# A nanobody against an AraC/XylS-type helix-turn-helix protein

A histidine projects from a helix of the target, an HTH AraC/XylS-type domain-containing protein from the PVC group of bacteria. Two loops of the starting nanobody, CDR1 and CDR3, meet at this residue, while CDR2 lies along a strand near the target's N-terminus. All structures and effects described here come from modelling, and none has been checked by experiment.

Target sequence: MTSYGINDNEKSAFAGCSPLRPDTKIRHVEIVARLVERIHQQPGFFQRRGDIAFEALMSPAHFTRVFKSVTGQTPQNHLTEAKKQHSCELLGNPNLRIKQISARCGFVNQNHFSAWFKKQTGQSPSQFRAALRRI

Starting nanobody: QVQLVESGGGLVQAGGSLRLSCGASGTFGYILSMGWYRQASGKQRELVASILLNVLIKYADSVKGRFTISRDNAKNTVYLQMNSLKPEDTAVYYCKARGVSYSGTYDYWGQGTQVTVSS

Modelled complex:
């Protein structure tokens, strides 16, 4: 690996704020990239941003600023979207019971998962699965 | 299953410009990075440019200052603006995307588009 650059479209200016040094910014992007990968591979491992911040060895407030500067989203919103995407993918597999999907996504029980999923998508997990089959 | 479709290749005179684009379609989880590789006849495929999380850009030293990569995350599309083209830039250019999902991390490749730079 010979060189790195910062995307010019990601420039940010606050009055009185100094930008991070390039090597610090590269380190932050690398940390965030690994955590994004882990969030999408194991979304059930993380319950809230504090769990993710712990993995980054940062305070929750500092981590939120770093994560948002790199991804454009808060860690909590990113985790919620990752869990939604993951549960939708698993619901497309008819061999997985909704109870199993609930556990893989890190919910205490199927009832909590179903309520959460309906809040996020407008449909229960069973309704969502049935709709996939009609397509 | 992800399909990457490149466009924008062709024949151009030295000193000219081309703009490549590559769109991703299909089911691919979260696209962590996108980029461009090239392979000249008889040579190994090499990185040209990549962009990670819309923030970290990497260029091959041979194209730095002449090529610009950009990404439209909403469309899952990556672009390569190639200026000041040289005969040694002649190659097949491949789009690459790295996606992450529950089942793992996967690299996806396009079929390639020919860029030929005449002197």
């Amino acid at each position: 690996m010979t060189s790195y650059g910062i995307n010019d479209n990601e420039k940010s200016a606050f009055a009185g704020c100094s930008p991070l040094r390039p090597d610090t910014k590269i380190r932050h992007v690398e940390i965030v990239a690994r955590l994004v990968e882990r969030i999408h591979q194991q979304p059930g491992f993380f319950q809230r941003r504090g769990d993710i911040a712990f993995e980054a060895l940062m305070s929750p407030a500092h981590f939120t600023r770093v994560f948002k500067s790199v991804t454009g989203q808060t860690p909590q919103n990113h985790l919620t979207e990752a869990k939604k995407q993951h549960s939708c993918e698993l619901l497309g597999n008819p061999n997985l019971r909704i109870k199993q999907i609930s556990a893989r996504c890190g919910f205490v029980n199927q009832n909590h998962f179903s309520a959460w999923f309906k809040k996020q998508t407008g449909q229960s997990p069973s309704q969502f699965r049935a709709a996939l089959r009609r397509i | 299953q992800v399909q990457l479709v490149e466009s924008g290749g062709g024949l151009v005179q030295a000193g000219g410009s081309l703009r490549l684009s590559c769109g991703a379609s299909g089911t691919f989880g979260y696209i962590l990075s996108m980029g461009w590789y090239r392979q000249a006849s008889g040579k190994q495929r090499e990185l040209v440019a990549s962009i990670l999380l819309n923030v970290l850009i990497k260029y091959a030293d041979s194209v730095k200052g002449r090529f610009t990569i950009s990404r439209d995350n909403a469309k899952n599309t990556v672009y390569l603006q190639m200026n000041s083209l040289k005969p040694e830039d002649t190659a097949v250019y491949y789009c690459k995307a790295r996606g992450v999902s529950y089942s793992g991390t996967y690299d996806y490749w396009g079929q390639g588009t020919q860029v030929t730079v005449s002197s």

Residues are numbered sequentially along each chain, without an antibody numbering scheme. Every mutation is in the nanobody, and each variant is compared with the reference, the best design up to that point.

## The three loops and their footprint

The first variant has histidine in place of Gly29, glutamine in place of Tyr30 and tyrosine in place of Ile57, and it is predicted to bind more weakly. In the reference, Tyr30 rests against the target's Val36, His40 and His78, Gly29 grazes its Gln85 and Glu89, and Ile57 pairs backbones with its Gly5. The variant has no reliable placement, so its contacts are unknown. Losing the ring at position 30 is one plausible cost.

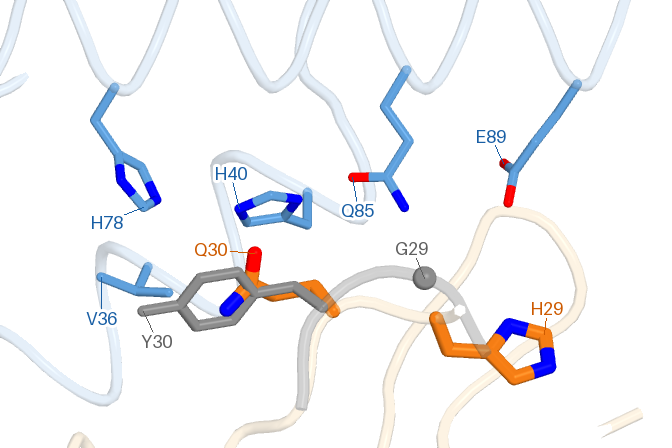
Glutamine at 30 and histidine at 29, overlaid on the reference pose near the target's Val36, His40, His78 and Gln85, with old side chains gray, new ones orange and target residues blue. These views use one predicted model apiece and draw its polar contacts as dashes; the description keeps to bonds found in a majority of the models.

With serine in place of Gly29 and asparagine in place of Val55, predicted binding is far weaker. Val55 shares a backbone hydrogen bond with the target's Asn7 and nestles against its Glu10, Val29 and Val70. A polar amide may suit those valines poorly, but the variant's position is uncertain and the serine could contribute.

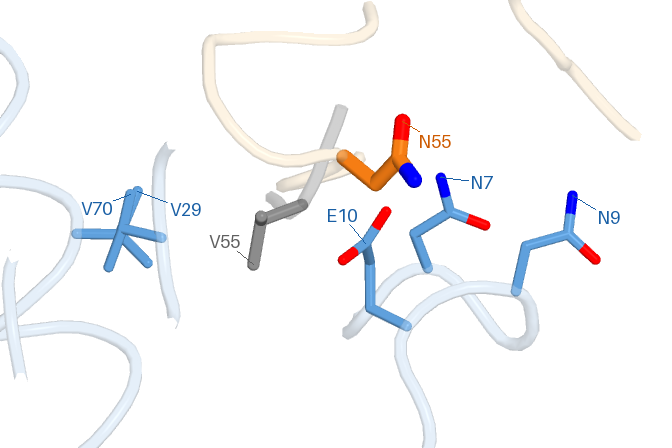
Asparagine at 55, overlaid on the reference pose among the target's Asn7, Glu10, Val29 and Val70.

Aspartate in place of Ile51, methionine in place of Val100 and histidine in place of Thr105 also give much weaker predicted binding. Val100 lies against the target's Glu37, His40 and Gln41, and Thr105 hydrogen-bonds to that same glutamate and glutamine. Larger side chains might crowd this patch, while a charge replacing Ile51, which has little target contact, might disturb the nanobody's fold. No dependable pose distinguishes these possibilities.

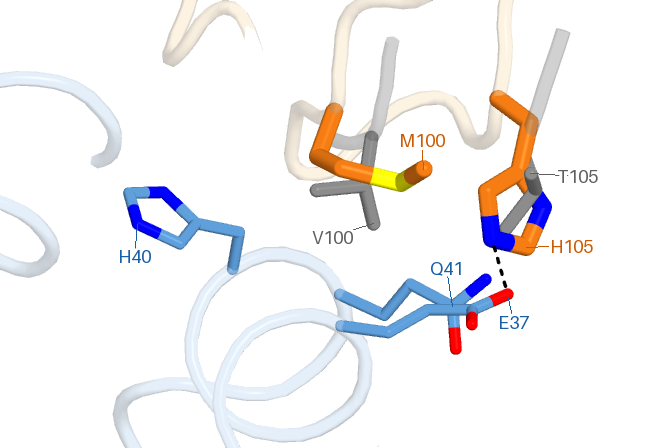
Methionine at 100 and histidine at 105 beside the target's Glu37, His40 and Gln41.

A variant with glutamine in place of Ser101 and leucine in place of Thr105 is expected to bind more weakly. Ser101 only brushes the target, but leucine cannot make the side-chain hydrogen bonds available to Thr105. That is a reasonable suspect, although the model cannot settle on a complex.

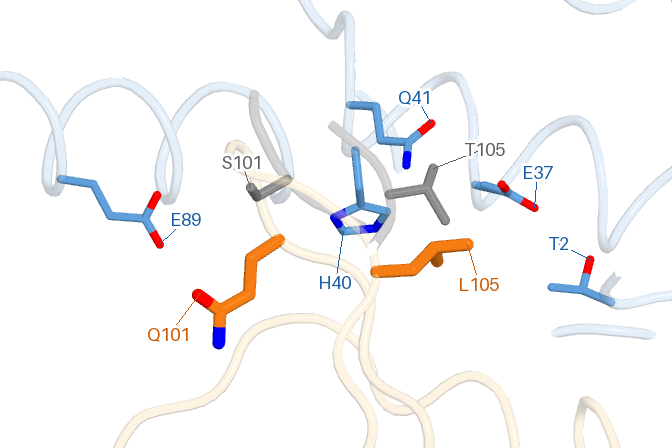
Leucine at 105 and glutamine at 101 near the target's Glu37, His40, Gln41 and Glu89.

Predicted binding likewise weakens with histidine in place of Gly29 and tyrosine in place of Leu53. Leu53 contacts a hydrophobic patch formed by the target's Val32, Ala33 and Val70. Both mutations add bulk, and either might obstruct the approach, but the pose is too uncertain to tell.

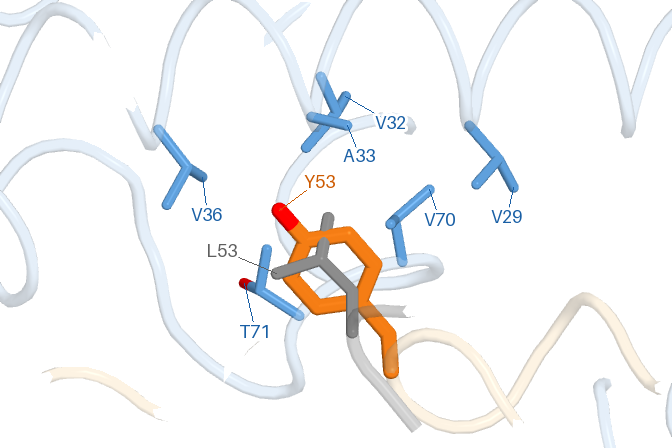
Tyrosine at 53 beside the target's Val32, Ala33 and Val70.

Leucine in place of Tyr30, combined with serine in place of Ile57, is predicted to bind more weakly too. Leucine lacks a flat face to offer the target's histidines, and serine has less surface than isoleucine to lay against the target's Asn7. With no trustworthy pose, both explanations remain conjecture.

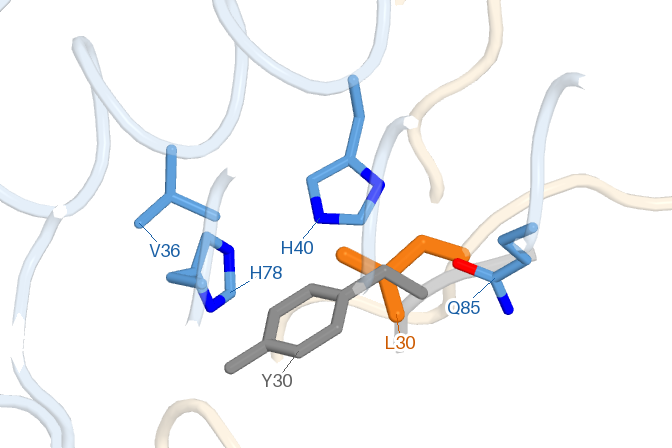
Leucine at 30 near the target's Val36, His40 and His78.

## Around the target's His40 and Glu89

The variant with leucine in place of Asn54 and histidine in place of Tyr102 is predicted to bind more tightly. Leu54 retains the backbone hydrogen bond to the target's Asn7, adds contact with its Glu10, Val70 and Thr71, and pairs backbones with Val70. His102 keeps tyrosine's backbone bond to the target's His40 and its contact with His86. It gives up a hydrogen bond to the target's Arg104 for one to Glu89, and also reaches Gln41. Either mutation could supply the gain, and both enter the reference.

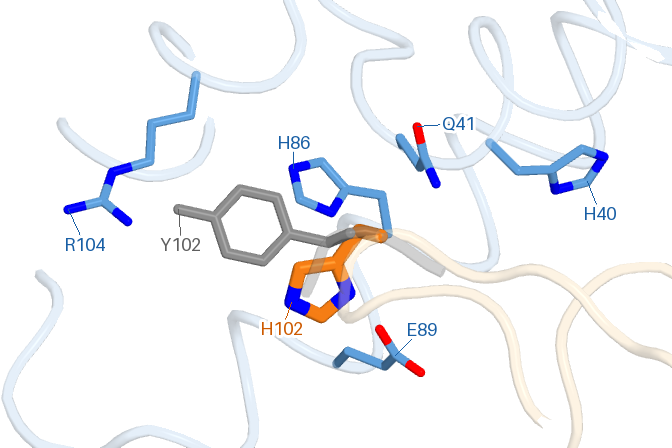
Histidine at 102 among the target's His40, Gln41, His86, Glu89 and Arg104.

Phenylalanine in place of Tyr30, lysine in place of Leu52 and arginine in place of Ser103 together make predicted binding much weaker. Ser103 has no lasting target contact, and phenylalanine preserves the ring at 30. Leu52, however, lies against the target's Val29 and Ala33, where a charge could be costly to bury. The variant cannot be placed reliably enough to confirm this.

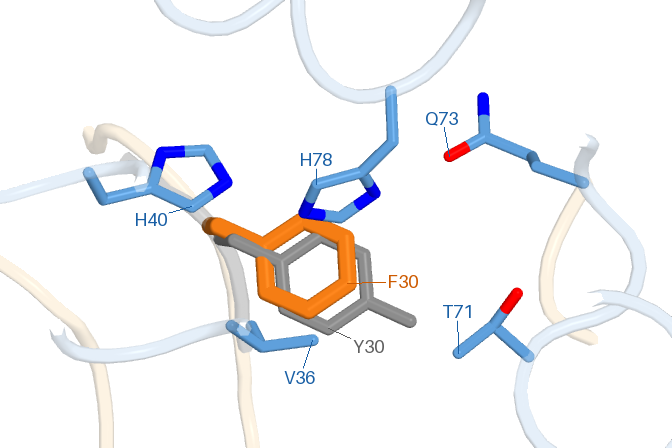
Phenylalanine at 30, overlaid on the reference pose near the target's Val36, His40 and His78.

Valine in place of Tyr30, with no other mutation, is predicted to bind far more weakly. Here the loss belongs to a single position. Although no convincing pose emerges, a short branched side chain probably cannot span the target's Val36, His40 and His78 as a ring does.

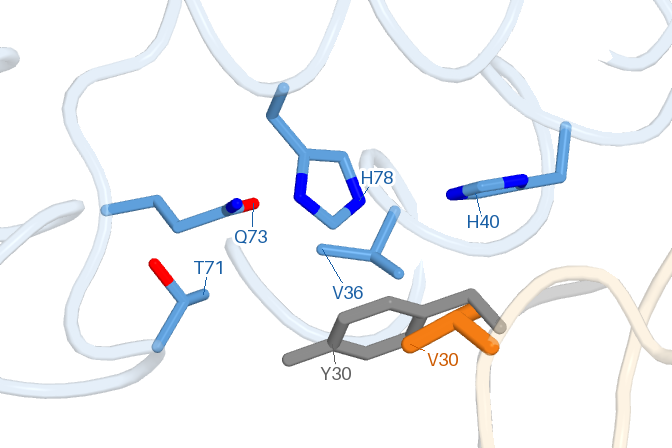
Valine at 30 near the target's Val36, His40, Thr71 and His78.

With phenylalanine in place of Tyr30, asparagine in place of Gly99 and arginine in place of Ser103, the model predicts tighter binding. Phe30 keeps tyrosine's contacts, suggesting that the hydroxyl is dispensable. Arg103 forms a new salt bridge with the target's Glu89, while position 99 still makes no steady contact. The salt bridge is an attractive explanation, though untested alone, and all three mutations are carried forward. The earlier variant containing Phe30 and Arg103 now points more strongly to Lys52 as a liability, although it also lacked Asn99.

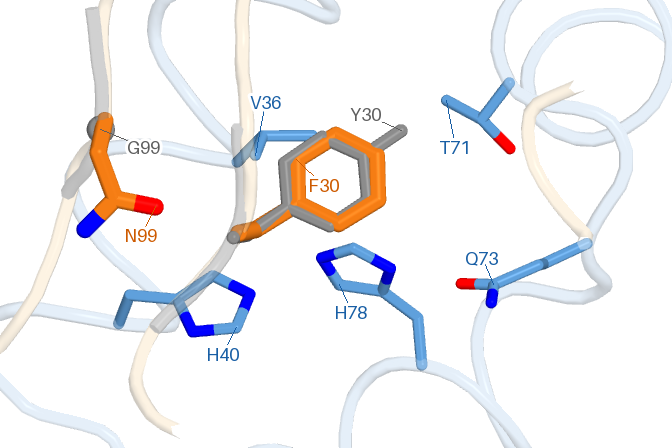
The variant with phenylalanine at 30 and asparagine at 99, shown with the target's Val36, His40 and His78.

## CDR2 and the neighboring loops

Glycine in place of Leu53 is predicted to bind more tightly and becomes the reference. Leucine's contacts with the target's Val32, Ala33 and Val70 give way to a slight touch on its Ser69 and Val70, and the neighbors rearrange. Leu54 switches its backbone pairing from the target's Val70 to Ser69 and leaves Thr71, which Phe30 now reaches. Val55 gains the target's Ser69, while Leu52 loses its Val29. Glycine's small size or flexibility may let the loop settle more comfortably, so even a well-matched hydrophobic contact can be worth giving up.

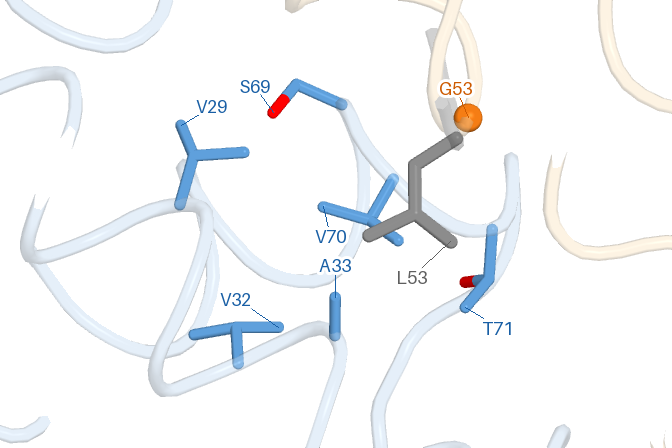
Glycine at 53 beside the target's Val32, Ala33, Ser69 and Val70.

Tighter binding is also predicted for isoleucine in place of Leu32 with glutamate in place of Ile57. Leu32 contacts only the target's Ala33 in the reference, whereas Ile32 also reaches Val36. Glu57 preserves the backbone pairing with the target's Gly5 and turns a packing contact with Asn7 into a hydrogen bond. Leu54 returns from the target's Ser69 to pair with Val70 and loses its Glu10 contact, and Val55 leaves the target's Ile6. Both mutations are kept, their separate contributions unknown.

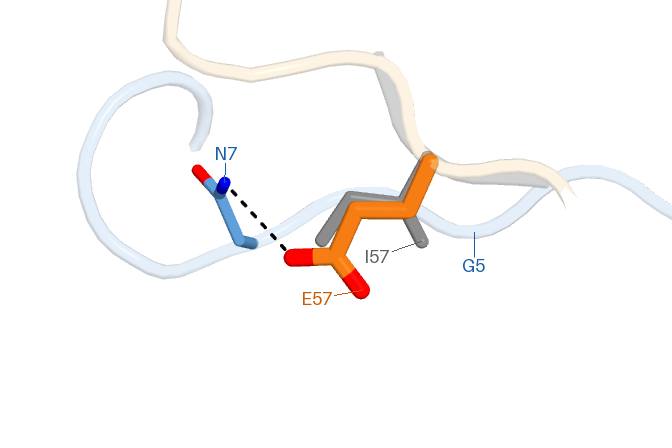
Glutamate at 57 beside the target's Gly5 and Asn7.

Glutamate in place of Arg98 leaves predicted binding essentially unchanged, and the reference stands. Arg98 has no stable target contact, whereas Glu98 comes near the like charge of the target's Glu37. The pose shifts and the nanobody's Phe28 gains contact with the target's Gln85, perhaps offsetting any repulsion.

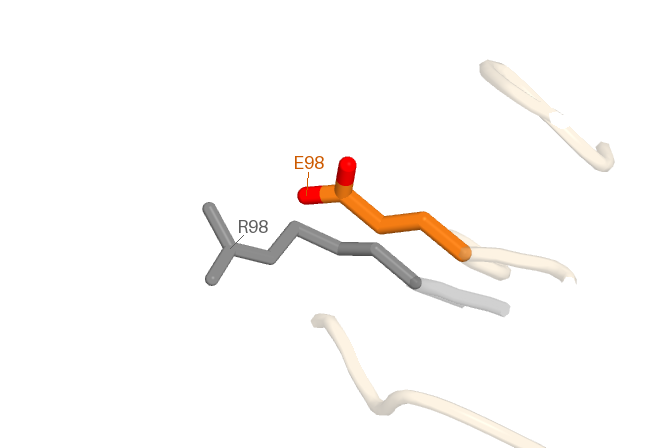
Glutamate at 98, with no target residue close enough to be drawn.

A variant carrying tyrosine in place of Val55 and asparagine in place of Ser101 is expected to bind much more weakly. Tyr55 retains the target's Val29, Ser69 and Val70 and reaches its Lys25, but loses Asn9, Glu10 and the backbone hydrogen bond to Asn7. Ile32 also loses the target's Ala33. Position 101 remains peripheral, so the likelier cause is a ring too large for valine's niche.

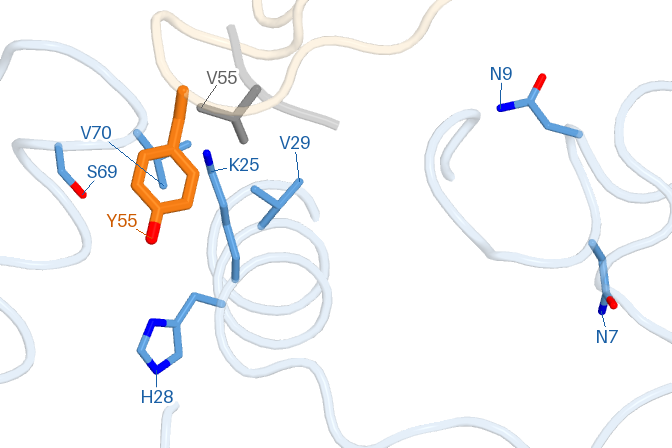
Tyrosine at 55 among the target's Asn7, Lys25, Val29, Ser69 and Val70.

Methionine in place of Gly53, threonine in place of Leu54 and asparagine in place of Val100 sharply weaken predicted binding. Met53 fills the space by the target's Ala33, Val36 and Val70, but Ile32 loses Ala33. Thr54 hydrogen-bonds to the backbone of the target's Val70 while losing the bond to Asn7. Asn100 bonds to the backbone of the target's Glu37 but leaves His40, and Thr105 loses its bond to Glu37. The new contacts apparently fail to repay those displaced, though no single mutation can be blamed.

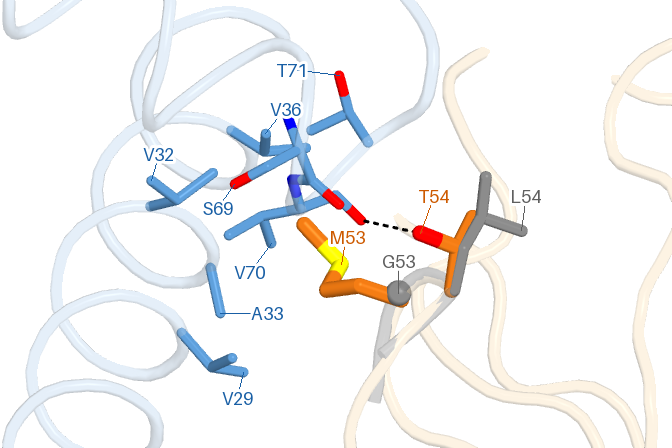
Threonine at 54 and methionine at 53 near the target's Ala33, Val36, Val70 and Thr71.

## What the target asks of a binder

The best design is the reference that acquired Ile32 and Glu57, and it also carries Phe30, Gly53, Leu54, Asn99, His102 and Arg103. It has a confidently modelled interface and is predicted to bind far more tightly than the starting nanobody.

Final nanobody: QVQLVESGGGLVQAGGSLRLSCGASGTFGFIISMGWYRQASGKQRELVASILGLVLEKYADSVKGRFTISRDNAKNTVYLQMNSLKPEDTAVYYCKARNVSHRGTYDYWGQGTQVTVSS

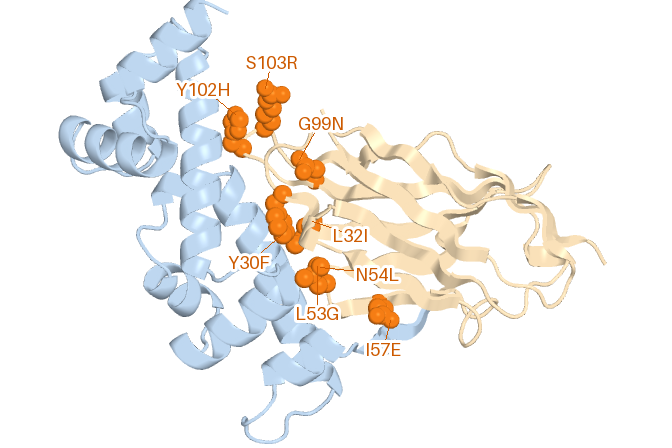
The final complex, with the target pale blue, the nanobody pale orange and side chains that differ from the start as orange spheres.

In CDR1, the predictions favor an aromatic ring at 30 against the target's Val36, His40 and His78, with a branched hydrophobic residue at 32 beside its Ala33 and Val36.

In CDR2, they favor glycine at 53, leucine at 52 and 54, and compact valine at 55. Leu56 covers the target's Tyr4, Ile26 and Val29. Backbone hydrogen bonds from positions 54, 55, 57, 59 and framework position 61 fasten this stretch to the target's N-terminal segment, with Glu57 adding a bond to its Asn7.

In CDR3, they favor Val100 and Thr105 by the target's Glu37, His102 pairing backbones with its His40, and a positive charge at 103 facing its Glu89.

The clearest thing to avoid is a small aliphatic residue at 30. On evidence from combined mutations, the predictions also discourage charge at 52, bulk at 53, a polar or large residue at 55, and replacing Gly29, Val100 or Thr105.